# Fitting an antibody to a tail assembly chaperone

How does a binder cover greasy side chains when charges lie all around them? This site on a tail assembly chaperone from Pseudomonadota poses that problem. Its helices and strands mix leucine, valine and phenylalanine with arginine, lysine and acidic residues, and burying a charge without a partner is costly.

The target sequence is: MFKLDFSDTYPWPVEVALIDDKGKTKKTRFVAVFRRLNRHEVESLLDETKSGEIDDAEFCRRVVEDWKEVIDADGNPLQFSPQNLDAVIEIVPVAGCIVRSWFDSIAEGARKN

The starting antibody Fv is: VH: QVQLVQSGAEVKKPGSSVKVSCKSSGGSINGLQVSWVRQAPGQGLDWMGGILPEFDYIAYAQKFQGRVTISADIFSNTAYMELNSLTSEDTAVYFCARDSDTPGTMALAVWGQGTTVTVSS VL: QSALTQPPAVSGTPGQRVTISCSGSDSKIADYEINWYQQFPGTAPKLLIYSDDERPSVVPDRFSGSKSGTSASLAISGLQSEDEAEYYCAAANALRRLYVFGGGTQLTVL

Folding the sequences together gives this model.
């Protein structure tokens, strides 16, 4: 049974690989809350990326509505805001990690664990 | 498990075109990117482009923009690459490859056997 | 789009550890997922390392990847004669859905 009553957003895990103070990759994760795009919206967004109109950061601003499991330096939950998103995606390579996870989230049958 | 089988070797004249097919078995190409990678004799790997079949989204390497056409038919589970205006410099082995289905990754996990294209007069 | 530089050749003797470097011409290598591929003559490449340092289950643990600053490395410990092959790094650009390969490194086992 196909139900047409679903949320404007959906949660999705994002794995982040950060380079530590020894130059080694450290893996962590948070939960992004992505905007639910219809097919035409996905196609339009992909056309903008192909044309070079938007970069990784603008892509993230378009698709990320909220997050969970993000903490500040003191270990307290970092509240989602446009300003805090901008700060987080400036951390190399966070924007790219979000983009990869977003492509997972829209792909038919692609995810395996 | 998943296997990509490419069409057979081709001998072409300069100025002509070639179209190589890449049929997937054991897994769908829908939802995962399929790429084309060529290797000239004694040379390295050269990514040409790729397609995300679900959205008919195609990316080309700048070097090949305008000469290559990549497509897919989800119903036959087959990807295609057509290269136009061939010269002897296009003599190479052409591989198709599919992205990994591992979450959070972008890597060419499944490769076809390669198709040799020879361009000579 | 960044170019990736690899040494054209490296060599080692059985049992030794060798490393193959991969460096970008710009600062963006840290943003990209780095893959490593192994290719024997006359065959298709094989995915050896993905996500900078992850191995497919079929790849022996003596192969390891790392990424540090503006460069990436493939290490092969316990070198064996069957490791003689060409090795490629690649950078994956998720936004543009693009791959860029390094020039390749021929490993010779003496």
């Amino acid at each position: 049974m196909f139900k047409l009553d679903f949320s404007d957003t959906y949660p999705w895990p994002v794995e982040v690989a950060l380079i530590d103070d020894k130059g080694k990759t450290k893996k962590t994760r948070f939960v992004a809350v992505f905007r639910r795009l219809n097919r035409h919206e996905v196609e339009s967004l992909l056309d903008e990326t192909k044309s070079g109109e938007i970069d990784d950061a603008e892509f993230c601003r378009r698709v990320v509505e909220d997050w969970k499991e993000v903490i500040d330096a003191d270990g307290n939950p970092l509240q989602f805001s446009p300003q805090n998103l901008d700060a987080v995606i400036e951390i190399v390579p966070v924007a790219g990690c979000i983009v990869r996870s977003w492509f997972d989230s829209i792909a038919e049958g692609a995810r395996k664990n | 498990q998943v296997q990509l089988v490419q069409s057979g070797a081709e001998v072409k004249k300069p100025g002509s075109s070639v179209k190589v097919s890449c049929k997937s078995s054991g897994g769908s190409i829908n939802g995962l990117q399929v790429s084309w990678v060529r290797q000239a004799p004694g040379q390295g790997l050269d990514w040409m482009g790729g397609i995300l079949p679900e959205f008919d989204y195609i990316a080309y390497a700048q070097k090949f923009q305008g000469r290559v056409t990549i497509s897919a038919d989800i119903f036959s589970n087959t990807a295609y690459m057509e290269l136009n205006s061939l010269t002897s410099e296009d003599t190479a082995v052409y591989f198709c490859a599919r992205d990994s289905d591992t979450p959070g990754t972008m890597a060419l996990a499944v490769w076809g056997q390669g198709t040799t294209v020879t361009v000579s007069s | 789009q960044s170019a990736l530089t690899q040494p054209p050749a490296v060599s080692g003797t059985p049992g030794q550890r060798v490393t193959i470097s991969c460096s970008g011409s710009d600062s963006k290598i840290a943003d990209y997922e780095i893959n490593w591929y192994q290719q024997f003559p006359g065959t298709a490449p094989k995915l050896l390392i993905y996500s900078d340092d992850e191995r497919p289950s079929v790849v022996p643990d003596r192969f390891s990847g790392s990424k540090s600053g503006t460069s990436a490395s493939l290490a092969i410990s316990g070198l064996q004669s069957e490791d003689e092959a060409e090795y490629y790094c690649a950078a994956a650009n998720a936004l543009r859905r693009l791959y860029v390969f390094g020039g390749g490194t021929q490993l010779t086992v003496l």

All structures and binding effects here are computed predictions, with no experimental measurement behind them. Numbering runs sequentially along each chain. Antibody residues are marked VH or VL, and unmarked residues belong to the target. Each mutant is built on the best design so far and compared with it, and its edits are kept only if it is predicted to do better.

## The VH loops and the target's helices

Is the interaction likely to be reinforced by changing VH aspartate 101 to glycine and VH proline 103 to alanine? No, it is likely undermined. VH Asp101 only grazes Ala110 and Arg111, and the glycine still grazes Arg111. Proline and alanine both brush Asp104 and Arg111. Such faint contacts hardly explain the loss, though both edits could loosen the CDR3 loop.

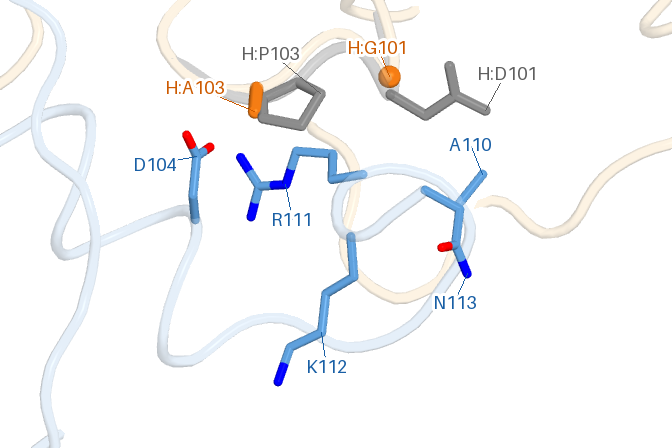
VH aspartate 101 to glycine and proline 103 to alanine near Asp104, Ala110 and Arg111, with old side chains gray, new ones orange and target residues blue. Dashes in these pictures mark polar contacts in a single prediction; the text goes by what most predictions agree on, which may be fewer bonds.

In which direction does VH phenylalanine 55 to arginine push predicted binding? Steeply downward. VH Phe55, in CDR2, packs against Arg39, Val42, Leu46 and Ile106, whereas the arginine mutant cannot be placed on the target with confidence. A positive charge probably suits neither the three hydrophobic side chains nor the like charge of Arg39.

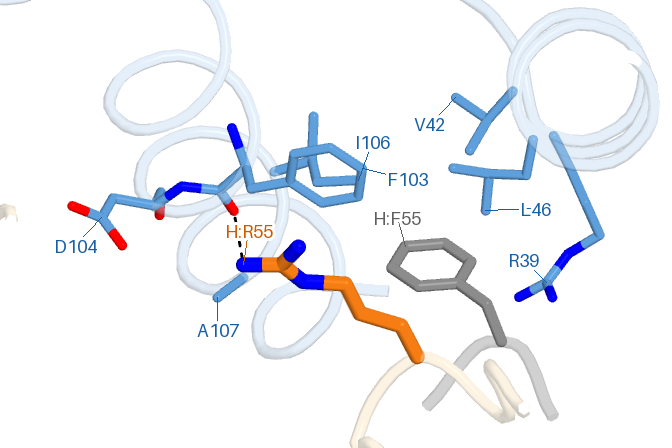
VH phenylalanine 55 to arginine, with Arg39, Val42, Leu46 and Ile106.

Do VH phenylalanine 55 to aspartate and VL leucine 95 to glutamine together enhance affinity, reduce it or leave it alone? They are predicted to reduce it greatly. Besides the ring at VH 55, the mutant gives up a leucine in VL CDR3 that rests against Thr49, Asp55, Asp56, Phe59 and Val99. No reliable pose emerges. Both edits put polar groups where hydrophobic ones sit, and their effects cannot be separated.

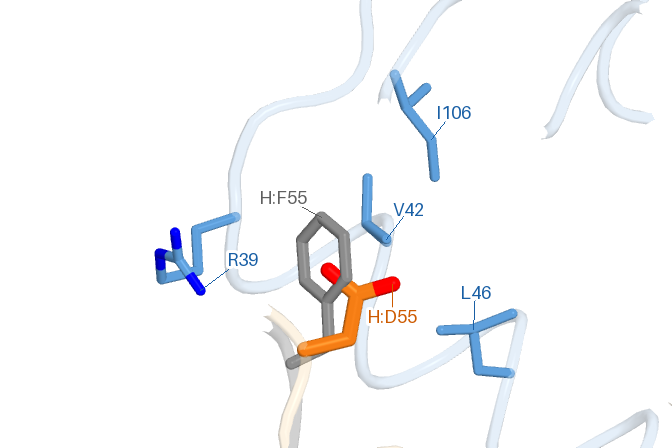
VH phenylalanine 55 to aspartate, overlaid on the earlier design's pose beside Arg39, Val42, Leu46 and Ile106.

Would I regret ordering VH phenylalanine 55 to tryptophan? No, predicted binding improves. Tryptophan meets the same residues as phenylalanine: Arg39, Val42, Leu46 and Ile106. Its broader ring plausibly covers this patch more fully while remaining uncharged. The edit is carried forward into the best design so far.

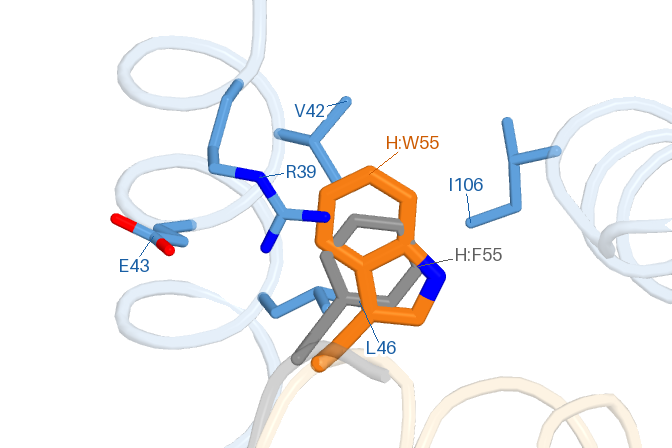
VH phenylalanine 55 to tryptophan among Arg39, Val42, Glu43, Leu46 and Ile106.

## VL CDR3 and the neighboring VH loops

What is the expected outcome of VL leucine 95 to serine? Binding is likely much impaired. Serine forms a hydrogen bond with Asp56 but loses the leucine's packing against Thr49, Asp55, Asp56, Phe59 and Val99. With no other edit present, the loss belongs to this position. An added hydrogen bond apparently cannot pay for leaving that surface uncovered.

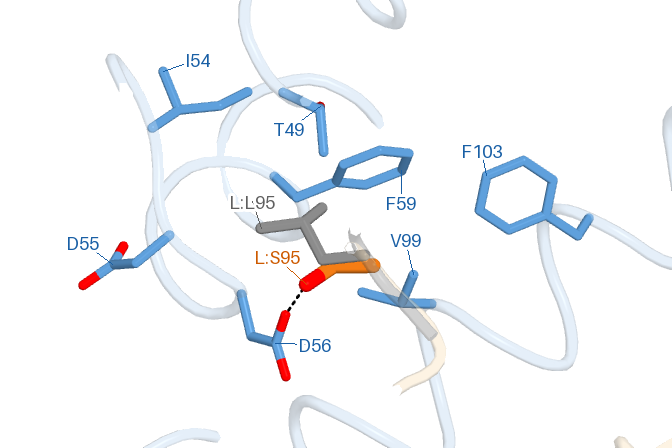
VL leucine 95 to serine, with Thr49, Asp56, Phe59 and Val99.

Are VH glycine 104 to asparagine and VL arginine 96 to threonine predicted to strengthen or weaken binding? Neither; it stays about the same. Asparagine preserves the glycine's backbone hydrogen bonds to Arg100 and Asp104, packs against Glu15 and hydrogen-bonds to Ser101. VL Arg96 only skims Thr49 and Gly52 at this stage, and threonine makes no lasting contact. The effects may be small or may cancel, and neither edit is kept.

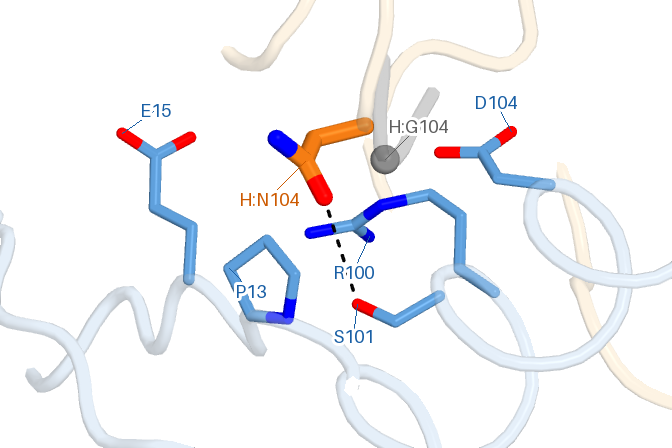
VH glycine 104 to asparagine near Glu15, Arg100, Ser101 and Asp104.

Are VH isoleucine 58 to methionine and VL leucine 95 to lysine likely to reinforce the interaction? No, they likely undermine it badly. VH Ile58 bonds to Lys50 through its backbone, which methionine could in principle also do. Lysine brings a charge to the leucine's place beside Phe59 and Val99, making it the likelier cause despite the nearby aspartates. The mutant has no dependable pose to test that inference.

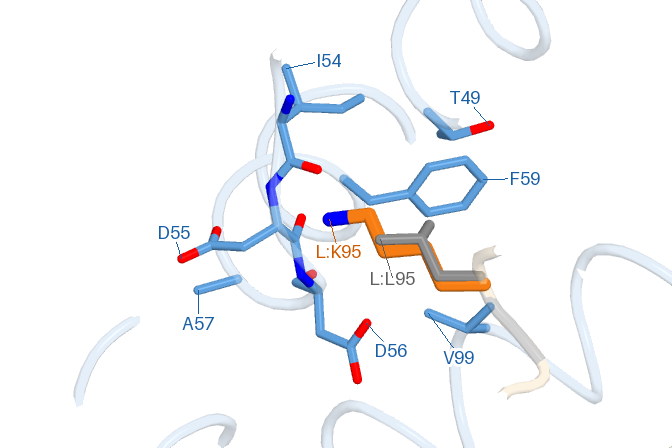
VL leucine 95 to lysine, overlaid on the earlier design's pose near Asp55, Asp56, Phe59 and Val99.

Which way do VH tryptophan 55 to arginine and VL leucine 95 to threonine move predicted binding? Far downward. The mutant loses both the ring over Val42, Leu46 and Ile106 and the leucine against Phe59 and Val99, and its placement is uncertain. Arginine at VH 55 is already unfavorable alone, so little can be learned about the threonine.

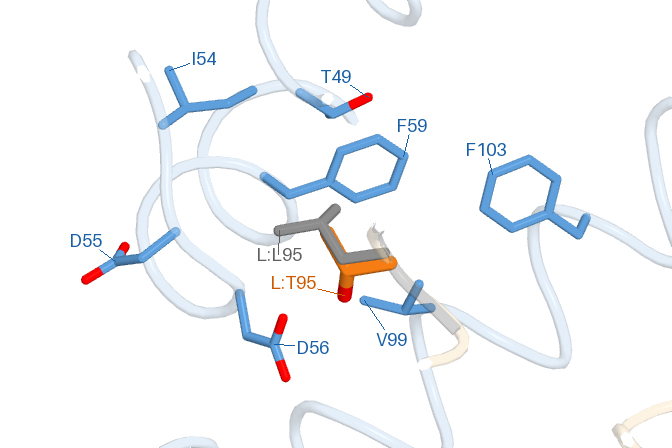
VL leucine 95 to threonine, overlaid on the earlier design's pose near Thr49, Phe59 and Val99.

How should a mutant with VH tyrosine 57 to glycine and VH aspartate 101 to glutamate be classified? As strongly affinity-reducing, by prediction. VH Tyr57 lies against Leu46 and Lys50, while VH Asp101 merely brushes Arg111. Neither replacement holds a steady contact, and the antibody adopts a different pose. Removing the ring seems the greater disturbance, but it is not tested alone.

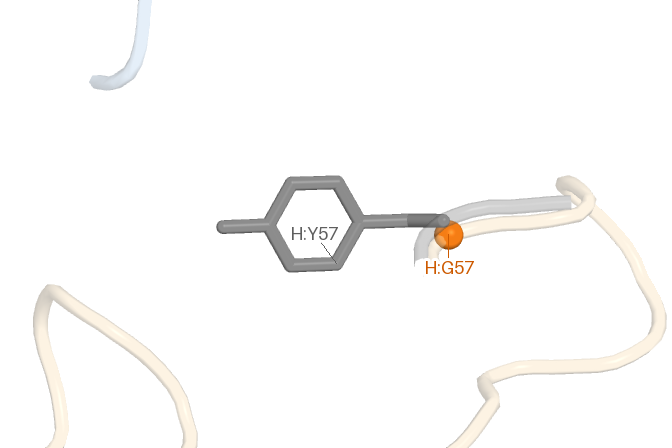
VH tyrosine 57 to glycine, with the old binder overlaid on the new pose and no target residue near enough to draw.

Would I regret ordering VH glycine 104 to serine with VL arginine 97 to isoleucine? Probably; predicted binding gets much worse. Serine keeps the backbone hydrogen bond to Asp104 and adds another to the same residue, but the bond to Arg100 disappears. Isoleucine fails to reproduce the packing of VL Arg97 against Phe103, perhaps for lack of reach. VH Pro103 also leaves Lys112. Either edit could be responsible.

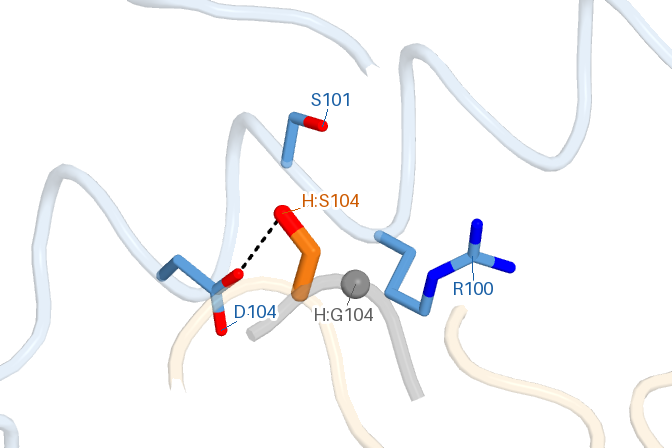
VH glycine 104 to serine beside Arg100, Ser101 and Asp104.

## The CDR1 loops and both CDR3 loops

What outcome is expected from VL aspartate 31 to tyrosine with VL leucine 95 to tyrosine? Binding is likely impaired. VL Tyr31 packs against Val92, which the aspartate only grazes. VL Tyr95 retains the leucine's partners and hydrogen-bonds to the backbone of Ile54. Elsewhere, VH Thr102 gains a backbone bond to Arg111, while VH Ile58 loses its bond to Lys50. The richer local contacts do not explain the decline, though added bulk may shift the fit.

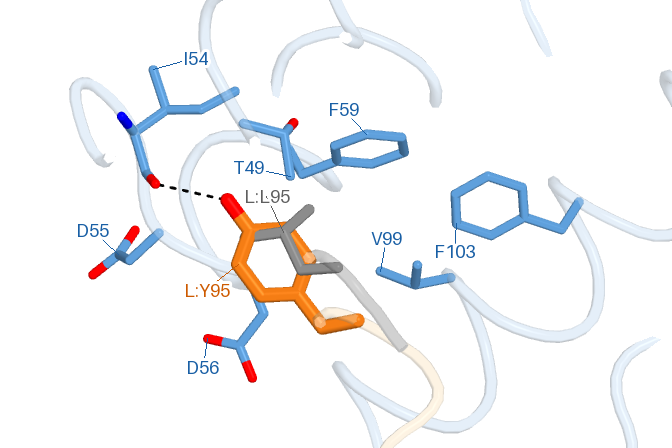
VL leucine 95 to tyrosine among Thr49, Ile54, Asp55, Asp56, Phe59 and Val99.

Are VH leucine 32 to phenylalanine and VL leucine 95 to proline predicted to strengthen or weaken binding? To weaken it. Both side chains at VH 32 pack against Arg111. Proline meets Asp56, Gly96 and Val99 but gives up Thr49, Asp55 and Phe59, a plausible source of the loss. Nearby VH residues gain contacts with Ala110 and Arg111, while links to Lys50, Glu108 and Lys112 vanish.

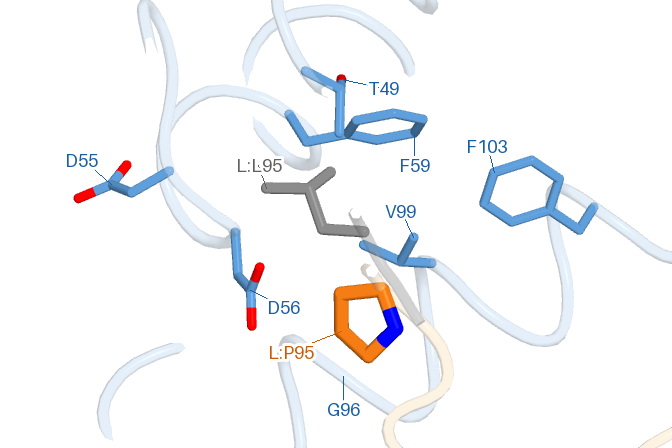
VL leucine 95 to proline, with Thr49, Asp56, Phe59, Gly96 and Val99.

Is the interaction likely to be reinforced by VH aspartate 101 to tyrosine with VL leucine 95 to tyrosine? No, it is likely much undermined. VH Tyr101, like the aspartate, scarcely reaches Arg111. VL Tyr95 keeps the leucine's packing and bonds to the backbones of Ile54 and Asp55, yet VH contacts with Lys50, Glu108 and Lys112 are lost. Both mutants containing VL Tyr95 lose the VH Ile58 bond to Lys50, suggesting that this ring fits at a cost elsewhere.

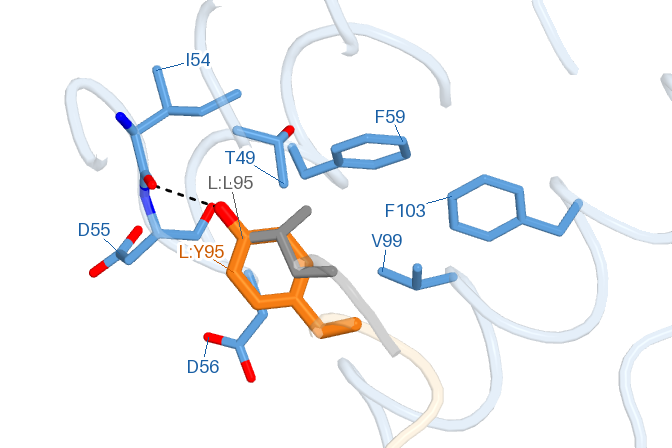
VL leucine 95 to tyrosine beside Ile54, Asp55, Phe59 and Val99.

## The target's strands and adjoining helices

In which direction do VH tyrosine 57 to phenylalanine and VH glycine 104 to leucine push predicted binding? Upward. Phenylalanine keeps the packing against Leu46 and Lys50, so the hydroxyl appears dispensable. Leucine retains the backbone bonds to Arg100 and Asp104 and adds packing against Pro13, Ser101 and Asp104. Filling that space is a plausible source of the gain, although neither edit is isolated. Both are carried forward.

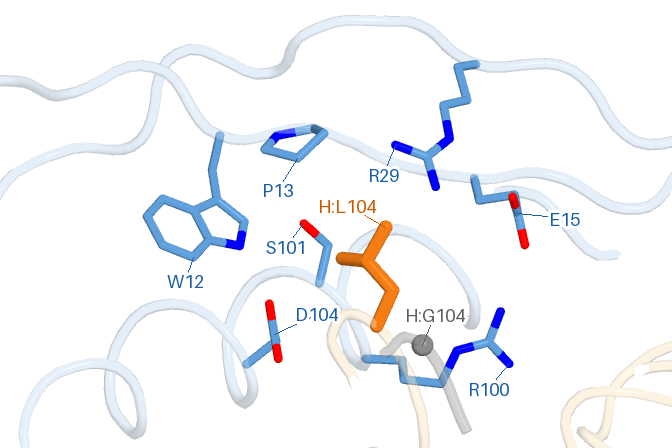
VH glycine 104 to leucine near Pro13, Arg100, Ser101 and Asp104.

Is the mutant with VH leucine 32 to phenylalanine and VH leucine 104 to phenylalanine affinity-enhancing, affinity-reducing or neutral? It is predicted to be affinity-enhancing. VH Phe32 packs against Arg111, which the leucine now only brushes, and VH Gly31 gains a backbone bond there. VH Phe104 keeps its backbone bonds and trades packing on Ser101 and Asp104 for Val14, Glu15 and Arg29, still touching Pro13. This wider coverage seems to outweigh losing the VH Glu54 salt bridge to Arg39 and the VL Ala94 contact with Val99. Both edits are kept, with their separate contributions unknown.

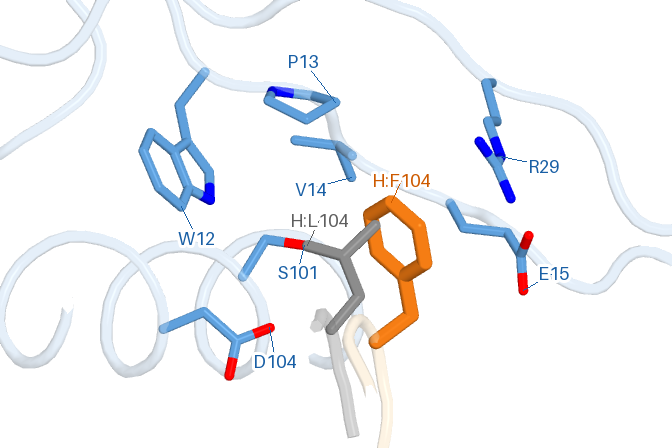
VH leucine 104 to phenylalanine beside Pro13, Val14, Glu15 and Arg29.

Would I regret ordering VL aspartate 31 to alanine with VL aspartate 53 to valine? Not really; predicted binding is about unchanged. Both side chains at VL 31 just skim Val92 and Pro93. Valine at VL 53 exchanges a salt bridge with Lys27 for packing against Thr25. That bridge may be worth little, or the new packing may compensate. Neither edit is kept.

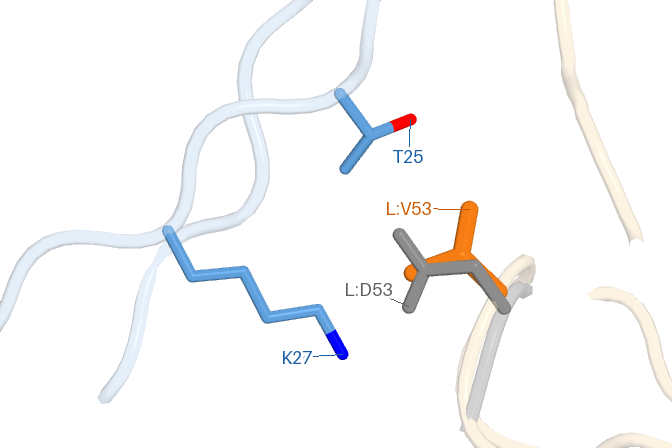
VL aspartate 53 to valine, with Thr25 and Lys27.

## The whole interface

The best design overall carries VH leucine 32 to phenylalanine, phenylalanine 55 to tryptophan, tyrosine 57 to phenylalanine and glycine 104 to phenylalanine, with VL unchanged. It is predicted to bind far better than the start, and its interface is modelled with confidence.

Its sequence is: VH: QVQLVQSGAEVKKPGSSVKVSCKSSGGSINGFQVSWVRQAPGQGLDWMGGILPEWDFIAYAQKFQGRVTISADIFSNTAYMELNSLTSEDTAVYFCARDSDTPFTMALAVWGQGTTVTVSS VL: QSALTQPPAVSGTPGQRVTISCSGSDSKIADYEINWYQQFPGTAPKLLIYSDDERPSVVPDRFSGSKSGTSASLAISGLQSEDEAEYYCAAANALRRLYVFGGGTQLTVL

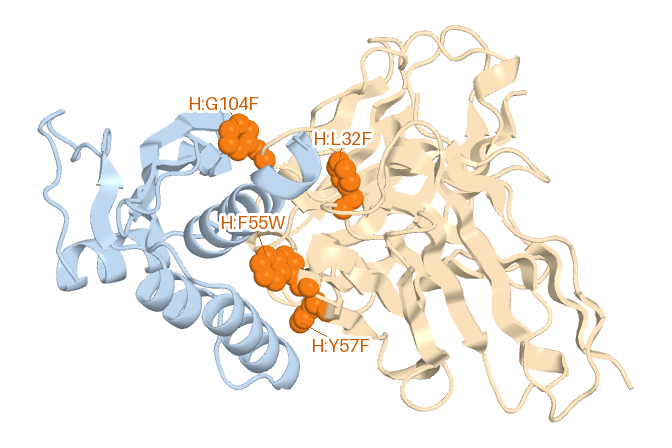
The final complex, with the target pale blue, the binder pale orange and side chains that differ from the start as orange spheres.

What does this target want from a binder? The predictions favor hydrophobic side chains matched to the available space. The clearest cases are a large aromatic at VH 55, preferably tryptophan, over Val42, Leu46 and Ile106, and leucine at VL 95 against Phe59 and Val99. On evidence from paired edits, they also favor a ring at VH 57 against Leu46 and Lys50, phenylalanine at VH 32 against Arg111, and a bulky hydrophobic residue at VH 104 that reaches the strands while its backbone bonds to Arg100 and Asp104.

Around these, the modelled interface retains salt bridges from VL Glu33 to Arg100 and from VL Asp53 and VL Glu54 to Lys27, along with the VH Ile58 backbone bond to Lys50 and VL Arg97 against Phe103. The predictions argue against charge at VH 55, against stripping the ring from VH 57, and against replacing VL Leu95, where every mutant tried fares worse. They also urge caution at VH Asp101, although it is never edited alone. Above all, they disfavor trading well-fitted packing for an extra hydrogen bond.